The starting design was a 66-residue helical minibinder set against a lipocalin/cytosolic fatty-acid binding domain-containing protein from Heliothis virescens. All structures and binding outcomes described here were predicted by computation, and none came from an experiment.

Target: MLHLLAFALLLHGALSIEQCKNGEEIIPKETKNPLDIIGSWKHVYHWDSYSNFSKEFVEELNQSPDCSELKIEEISPDLVKAKKEECAKEKIPFNWADAKLKVDAPVLGIKEGLLILGEKENWIMEDCITMVRVVLRKVREDYILMTNPDISNTSELVSKVEPSLEELKSVVHNLDIVKGVSGLGVCYNK

Starting design: MSEELKIMKEQYKRELDEKLDKYGASEKLRKEFHDIIDNSKSELEVDYAAAFLFHLLNKAIKKKQQ

Modelled complex:
Amino acid sequence: MLHLLAFALLLHGALSIEQCKNGEEIIPKETKNPLDIIGSWKHVYHWDSYSNFSKEFVEELNQSPDCSELKIEEISPDLVKAKKEECAKEKIPFNWADAKLKVDAPVLGIKEGLLILGEKENWIMEDCITMVRVVLRKVREDYILMTNPDISNTSELVSKVEPSLEELKSVVHNLDIVKGVSGLGVCYNK
Amino acid sequence: MSEELKIMKEQYKRELDEKLDKYGASEKLRKEFHDIIDNSKSELEVDYAAAFLFHLLNKAIKKKQQ
């Protein structure tokens, strides 16, 4: 009898944690402005169309205290020139004058990639034969949403600071652009 | 599916299995990782999926060693 009452209280407590978080809809704004993009960003959320991981298994794997960082910085003209010469025989879908930034994204396996900010499309170039379109959007003042249309709209949310779980859930819940897409938190304060 | 894509998937699964063994992963977690690789539709998707999975697993292994 006493064990049943204790068990019922534990179940009631667990079931009562759900509170619907109402927030204002967050409309991501496309950006090509380096001032919005340059920085060191913590990778906090991931969406794709081919993952089927349960939330608890991903949370188990991502219990490291250190968030992965995505780094975006200015690129030297000499490095761009060297890369252009290296890729001279390849068909390039962008204007080399638009190769303005360098990106390091360990979560995507990208090391010293080029970020091309074109008039119509942006690209991440990993090497002379590997490049993908990317759309960069500001989310509030402290997040960037990166979407790769060529990889089934796989998306990454990055943040200037590590958010609380409650804050992250609120931001994600109010992002209509990824509504209905399978996603998981990968770094946050519990 | 192309033969090249099949070869890439099998190689990535073998490489992931080495890391999964080091982590001490359950058979359920191993199957989930394999399914993600198998569900990828192109060489580009499989490359990005594998990179993400390796990254998560490498962090988890590092944390266990602390």

The binder's third helix made most of the contacts. Its Tyr48 hydrogen-bonded to target Glu126, its Phe52 lay against target His46, Val107 and Val186, and its Lys59 and Lys63 reached the target loop from Gln63 to Asp66. The second helix covered the target's aromatic Tyr50, Phe53 and Phe57, while Tyr23 of the first bonded to target Glu60. Each round mutated the best design so far, called the template.

Round 1 combined Ala51→Val and His55→Phe in the third helix, for a predicted loss. Valine touched target Leu108 as alanine had. Phenylalanine stayed against target Ser68 and Val107 but could not make histidine's hydrogen bond to the serine. The two effects could not be separated, and neither mutation was kept.

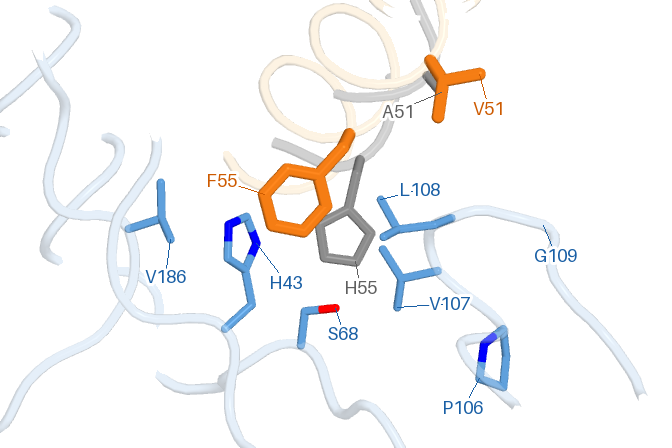
Ala51→Val and His55→Phe near target Ser68, Val107 and Leu108, with old side chains gray, new ones orange and target residues blue. Dashes in these pictures mark polar contacts in a single prediction; the text follows the consensus of the predictions, so the two can differ.

In round 2, His55→Tyr and Lys64→Arg were predicted to be helpful. Tyrosine, like phenylalanine, rested on target Ser68 and Val107 without the hydrogen bond, so that bond appeared dispensable. Binder Lys64 had lacked a steady partner, whereas arginine formed a salt bridge with target Glu60, a plausible source of the gain. Both mutations entered the template.

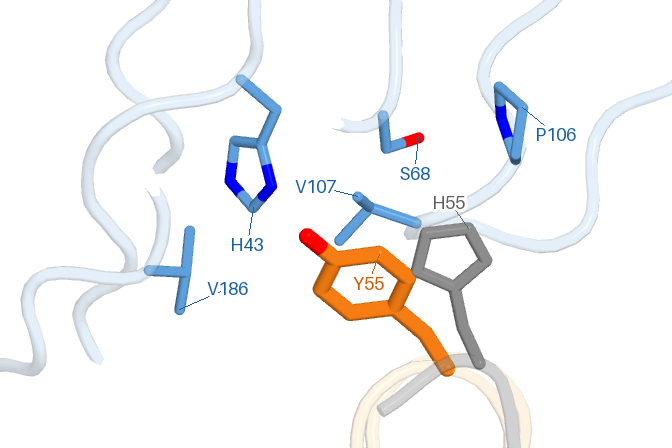
His55→Tyr beside target Ser68 and Val107.

Glu32→Leu and Phe52→Thr, in round 3, gave a large predicted loss, and the binder could no longer be placed reliably. In the template, Glu32 lay on target Phe53, and Phe52 sat among target His46, Val107, Leu184 and Val186, with a backbone hydrogen bond to Val107. A small, polar threonine probably could not fill that mostly nonpolar site, although either mutation might have been responsible.

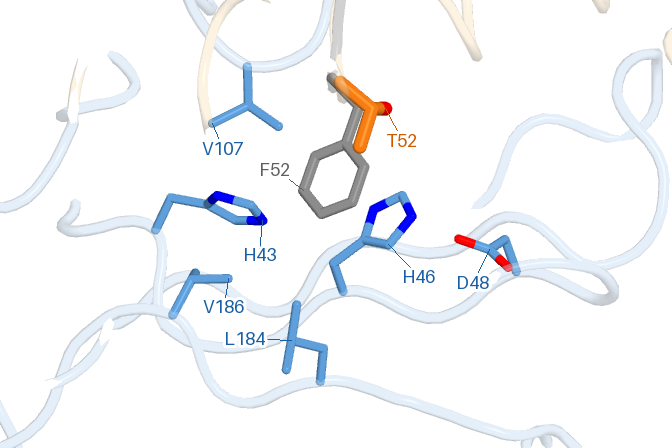
Phe52→Thr, laid onto the template's pose, among target His46, Val107, Leu184 and Val186.

Round 4 tried Ile36→Ala with Phe52→Pro, a pair predicted to be very harmful. Isoleucine had covered target Tyr50, Ser51 and Phe53, while alanine held no lasting contact. The binder shifted, bringing proline against target Asp150 and Ile151, away from phenylalanine's former partners. Proline lacks the amide hydrogen that a helix needs, so it may have disturbed the backbone as well as the packing.

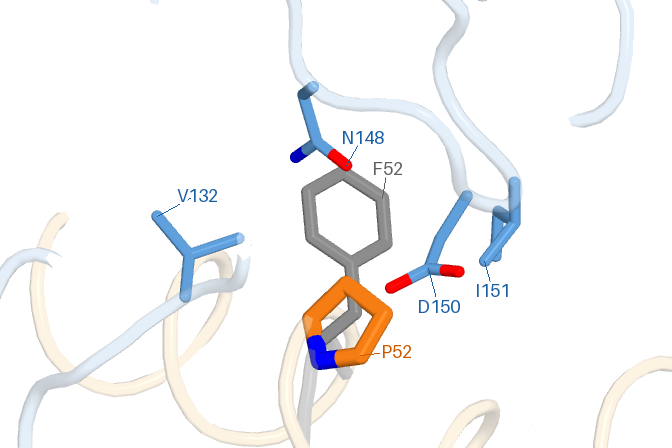
Phe52→Pro near target Asp150 and Ile151, with the old binder laid onto the new pose.

With Leu29→Pro and Lys59→Arg, round 5 produced a heavy predicted loss. Proline, in the second helix, gave up leucine's contact with target Phe57. Lysine had lain along target Leu61 and Ser64 and bonded to the backbone of Asp66, but arginine only grazed Leu61 and Val186. The binder moved, and its Tyr48 lost the bond to target Glu126.

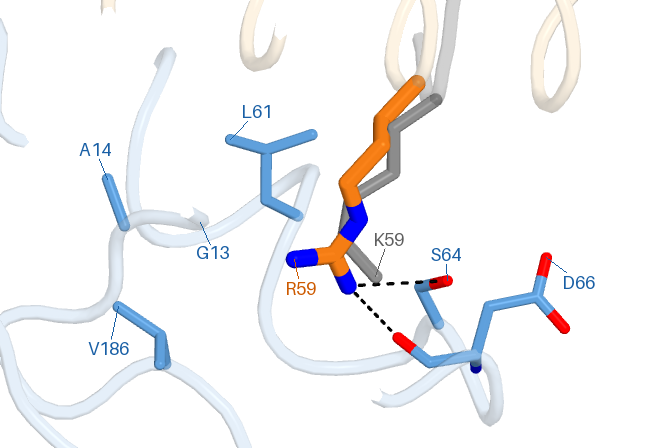
Lys59→Arg with target Leu61, Ser64, Asp66 and Val186.

Leu29→Phe and Leu53→Glu followed in round 6 and were predicted to be strongly harmful. Phenylalanine preserved the contact with target Phe57, but glutamate scarcely reached target Phe53, on which leucine had packed. A carboxylate is a poor partner for an aromatic face, which may explain part of the loss. The hydrogen bonds to target Glu126 and Val107 also disappeared.

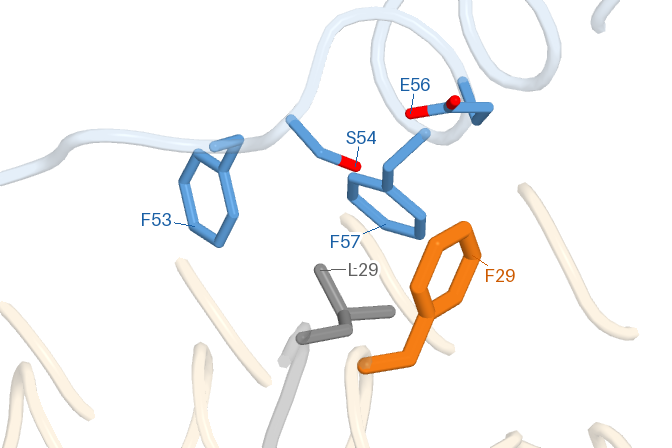
Leu29→Phe beside target Phe53 and Phe57.

Round 7 placed Leu29→His and Glu32→His in the second helix, and the predicted loss was large. The original residues had leaned on target Phe57 and Phe53, respectively. Polar rings may have fitted there less well than flexible chains, but no dependable arrangement of the complex emerged to show this.

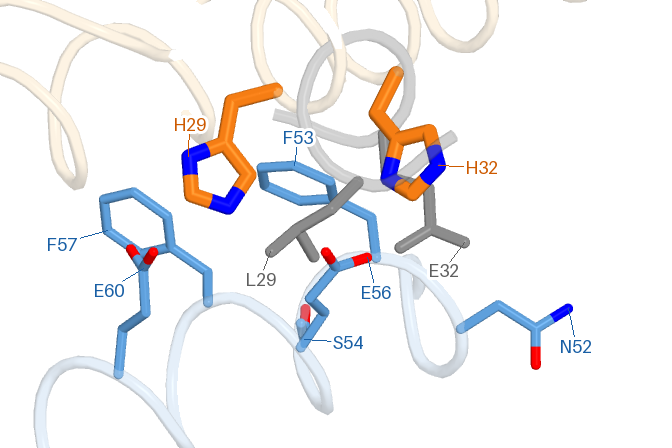
Leu29→His and Glu32→His with target Phe53, Ser54 and Phe57.

In round 8, Phe52→Leu and Leu56→Gln were predicted to be severely harmful, leaving the binder's position uncertain. The first removed the ring that had lain against target His46 and its nonpolar neighbours. The second put an amide where leucine had met target Phe53, Phe57, Leu61 and Leu184. Weakening two adjacent hydrophobic contacts was probably more than the interface could absorb.

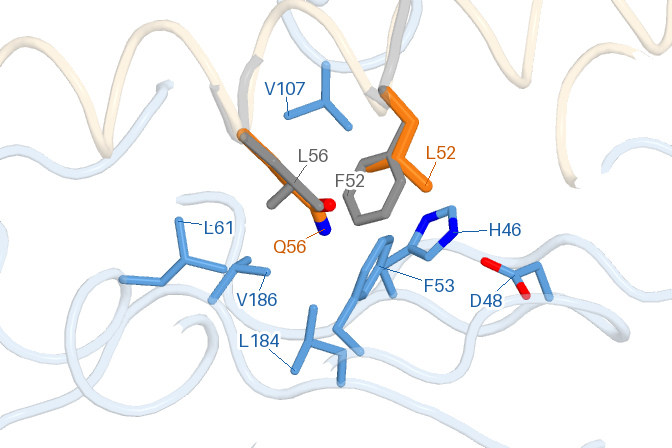
Phe52→Leu and Leu56→Gln, laid onto the template's pose, near target His46, Phe53, Leu61 and Leu184.

Ile36→Val and Lys63→Tyr brought a predicted gain in round 9. Valine kept target Tyr50 and Ser51 but let go of Phe53, and binder Asn39 and Glu45 gained hydrogen bonds to target Tyr50. Tyrosine spread across target Glu60, Gln63 and Ser64, where lysine had touched only Gln63. Either the broader coverage or the adjustment around target Tyr50 could have helped, and both mutations were carried forward.

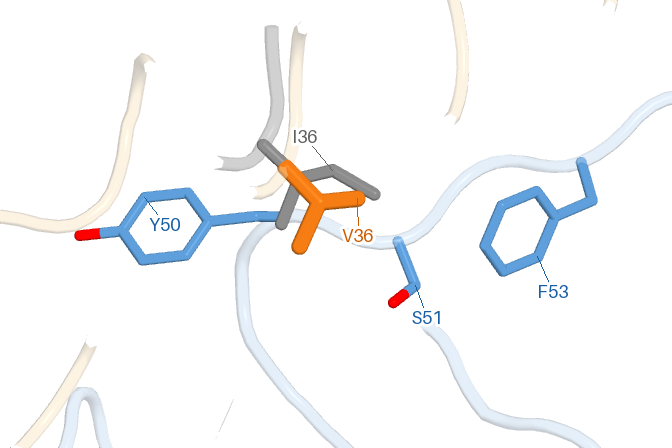
Ile36→Val beside target Tyr50, Ser51 and Phe53.

Round 10 paired Glu32→Asn with Lys59→Glu, giving a large predicted loss and no trustworthy placement. Binder Glu32 had touched target Phe53 and bonded to the backbone of Ser54, a reach that the shorter asparagine perhaps lacked. Binder Lys59 had donated hydrogen bonds to the backbone of target Ser64 and Asp66. A glutamate side chain could not do so, and would have brought negative charge near the aspartate.

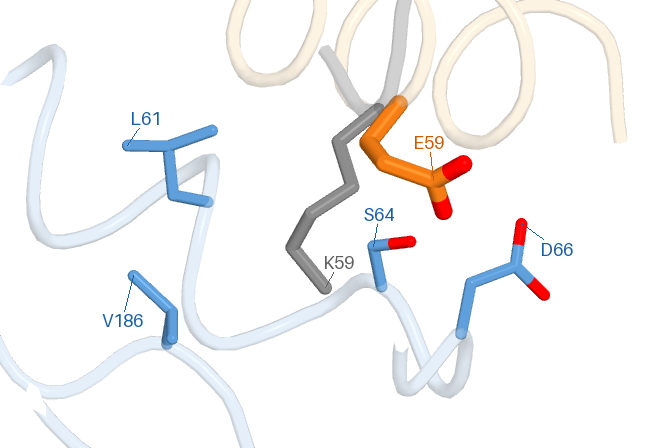
Lys59→Glu, laid onto the template's pose, near target Leu61, Ser64 and Asp66.

Glu32→Val and Glu45→Tyr, the mutations of round 11, were predicted to be very harmful, and the complex had no well-defined geometry. Binder Glu45 had hydrogen-bonded to target Tyr50 and Ser152 while resting on Ile151. A bulky tyrosine may have been unable to bridge those loops, and valine was both shorter than the glutamate it replaced and less suited to a helix.

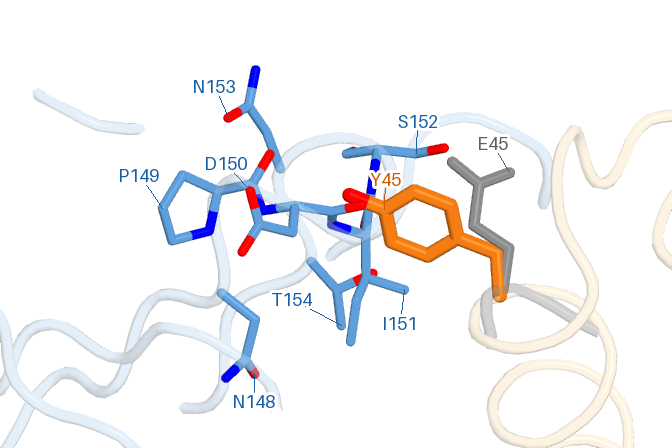
Glu45→Tyr, laid onto the template's pose, beside target Ile151 and Ser152.

Round 12 introduced Leu44→Ile and Tyr48→Arg, which were predicted to be harmless but of no clear benefit. Isoleucine retained target Val132 and added Ile151. Arginine lost tyrosine's contact with target Ile151, yet still lay along Leu108 and Ile110, and exchanged the hydrogen bond to Glu126 for a salt bridge. Its nonpolar stem and polar tip apparently did much the same work. The template stayed unchanged.

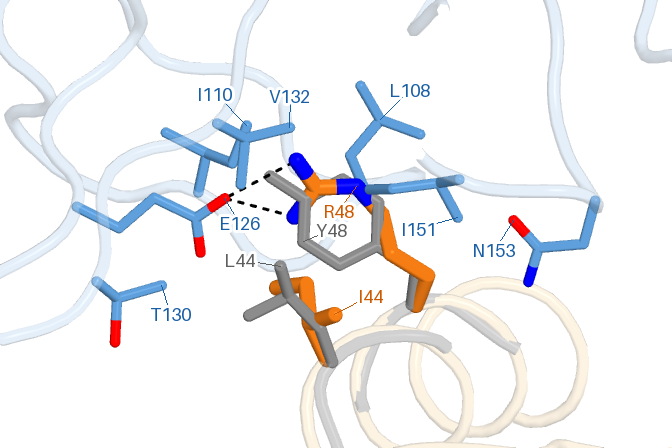
Leu44→Ile and Tyr48→Arg among target Leu108, Ile110, Glu126, Val132 and Ile151.

In round 13, Tyr48→Ile and Arg64→Gly caused a steep predicted loss. Isoleucine merely brushed target Leu108 and Thr154 and offered nothing to Glu126, while glycine abolished the salt bridge to target Glu60. Set beside the previous round, this suggested that binder position 48 needed length and a polar end, although glycine may have shared the blame.

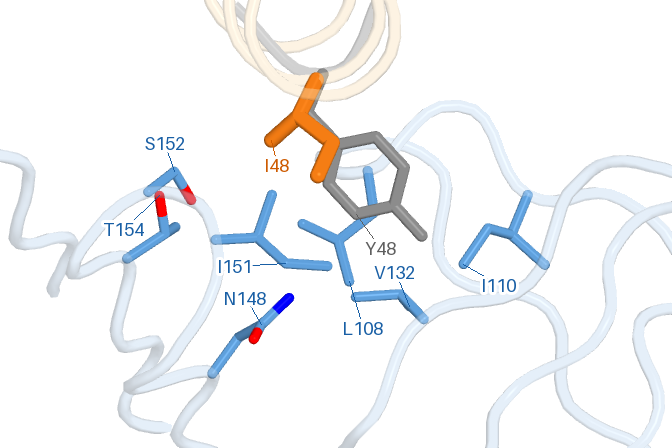
Tyr48→Ile with target Leu108, Ile110, Ile151 and Thr154.

Leu29→Trp and Glu45→Asp were predicted to be harmful in round 14. Tryptophan kept target Phe57 and also reached Glu60. Aspartate, one carbon shorter than glutamate, held target Ser152 but lost Tyr50 and Ile151, and the backbone bond from binder Asn39 to target Tyr50 went too. Keeping the charge without the reach may have been insufficient.

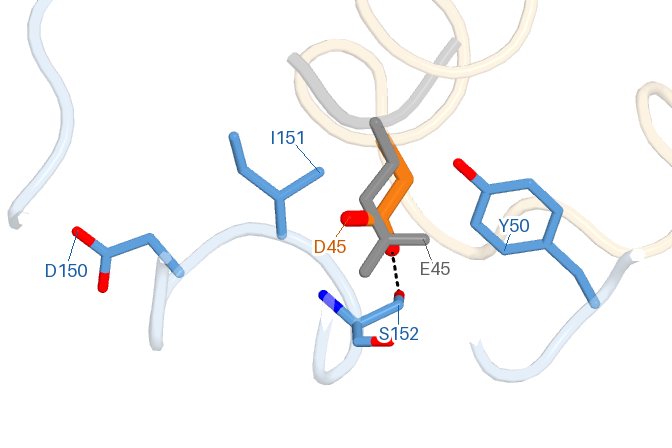
Glu45→Asp near target Tyr50, Ile151 and Ser152.

Round 15 made Ala60→Val and Tyr63→Gln, for a predicted gain. Alanine had touched only target Phe57, whereas valine also met Glu60 and Leu61. Glutamine traded some of tyrosine's packing for hydrogen bonds to the backbone of target Glu60 and Ser64. Together these seemed to outweigh the contacts given up, including those of binder Lys59 with target Ser64 and Asp66. Both mutations joined the template.

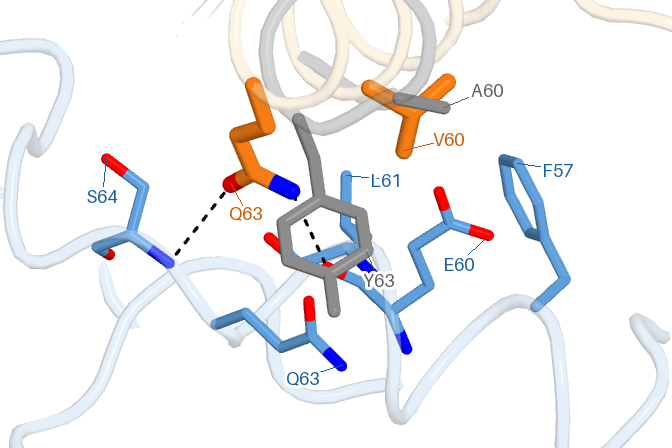
Ala60→Val and Tyr63→Gln with target Phe57, Glu60, Leu61 and Ser64.

In round 16, Asn39→Met and Lys59→Arg led to a predicted loss. Methionine stayed on target Tyr50, but the backbone hydrogen bond at that position vanished. Lysine had by then been bonding to the backbone of target Leu61 and Val186, and arginine exchanged Val186 for Ser64. Binder Phe52 also parted from target Val107, which may have cost more than binder Leu56 gained by reaching target Leu184.

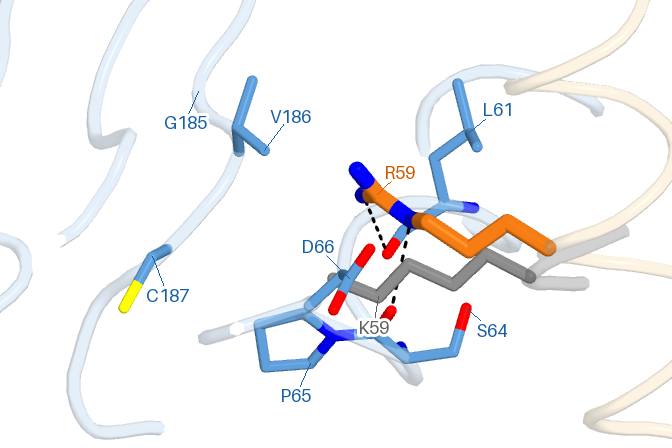
Lys59→Arg beside target Leu61, Ser64 and Val186.

The best design was therefore that of round 15, a large predicted gain over the start, with a confidently modelled interface. It carried Ile36→Val, His55→Tyr, Ala60→Val, Lys63→Gln and Lys64→Arg.

Final design: MSEELKIMKEQYKRELDEKLDKYGASEKLRKEFHDVIDNSKSELEVDYAAAFLFYLLNKVIKQRQQ

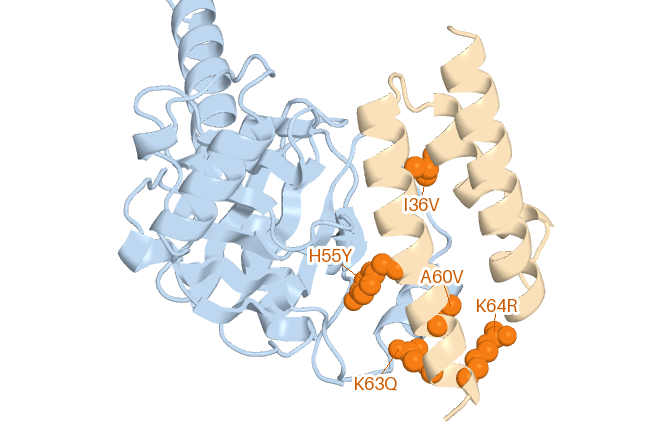
The whole final complex, with the target pale blue, the binder pale orange and the side chains that differ from the start as orange spheres.

Against this target, the predictions favored a hydrophobic centre: binder Phe52 against target His46, Val107, Leu184 and Val186, and binder Leu29, Phe33, Val36, Leu53, Leu56 and Val60 over target Tyr50, Phe53, Phe57 and Leu61. Around it they favored polar side chains long enough to reach their partners. These were tyrosine or arginine at binder position 48 for target Glu126, arginine at 64 for target Glu60, glutamate at 45 for target Tyr50 and Ser152, and binder Glu32, Lys59 and Gln63 for the target's backbone. They disfavored designs with proline in the helices, polar residues in the centre, shorter side chains at binder positions 45, 48 or 52, or any tested replacement of binder Leu29, Glu32 or Lys59. Because the mutations always came in pairs, each preference at a single position remained an inference.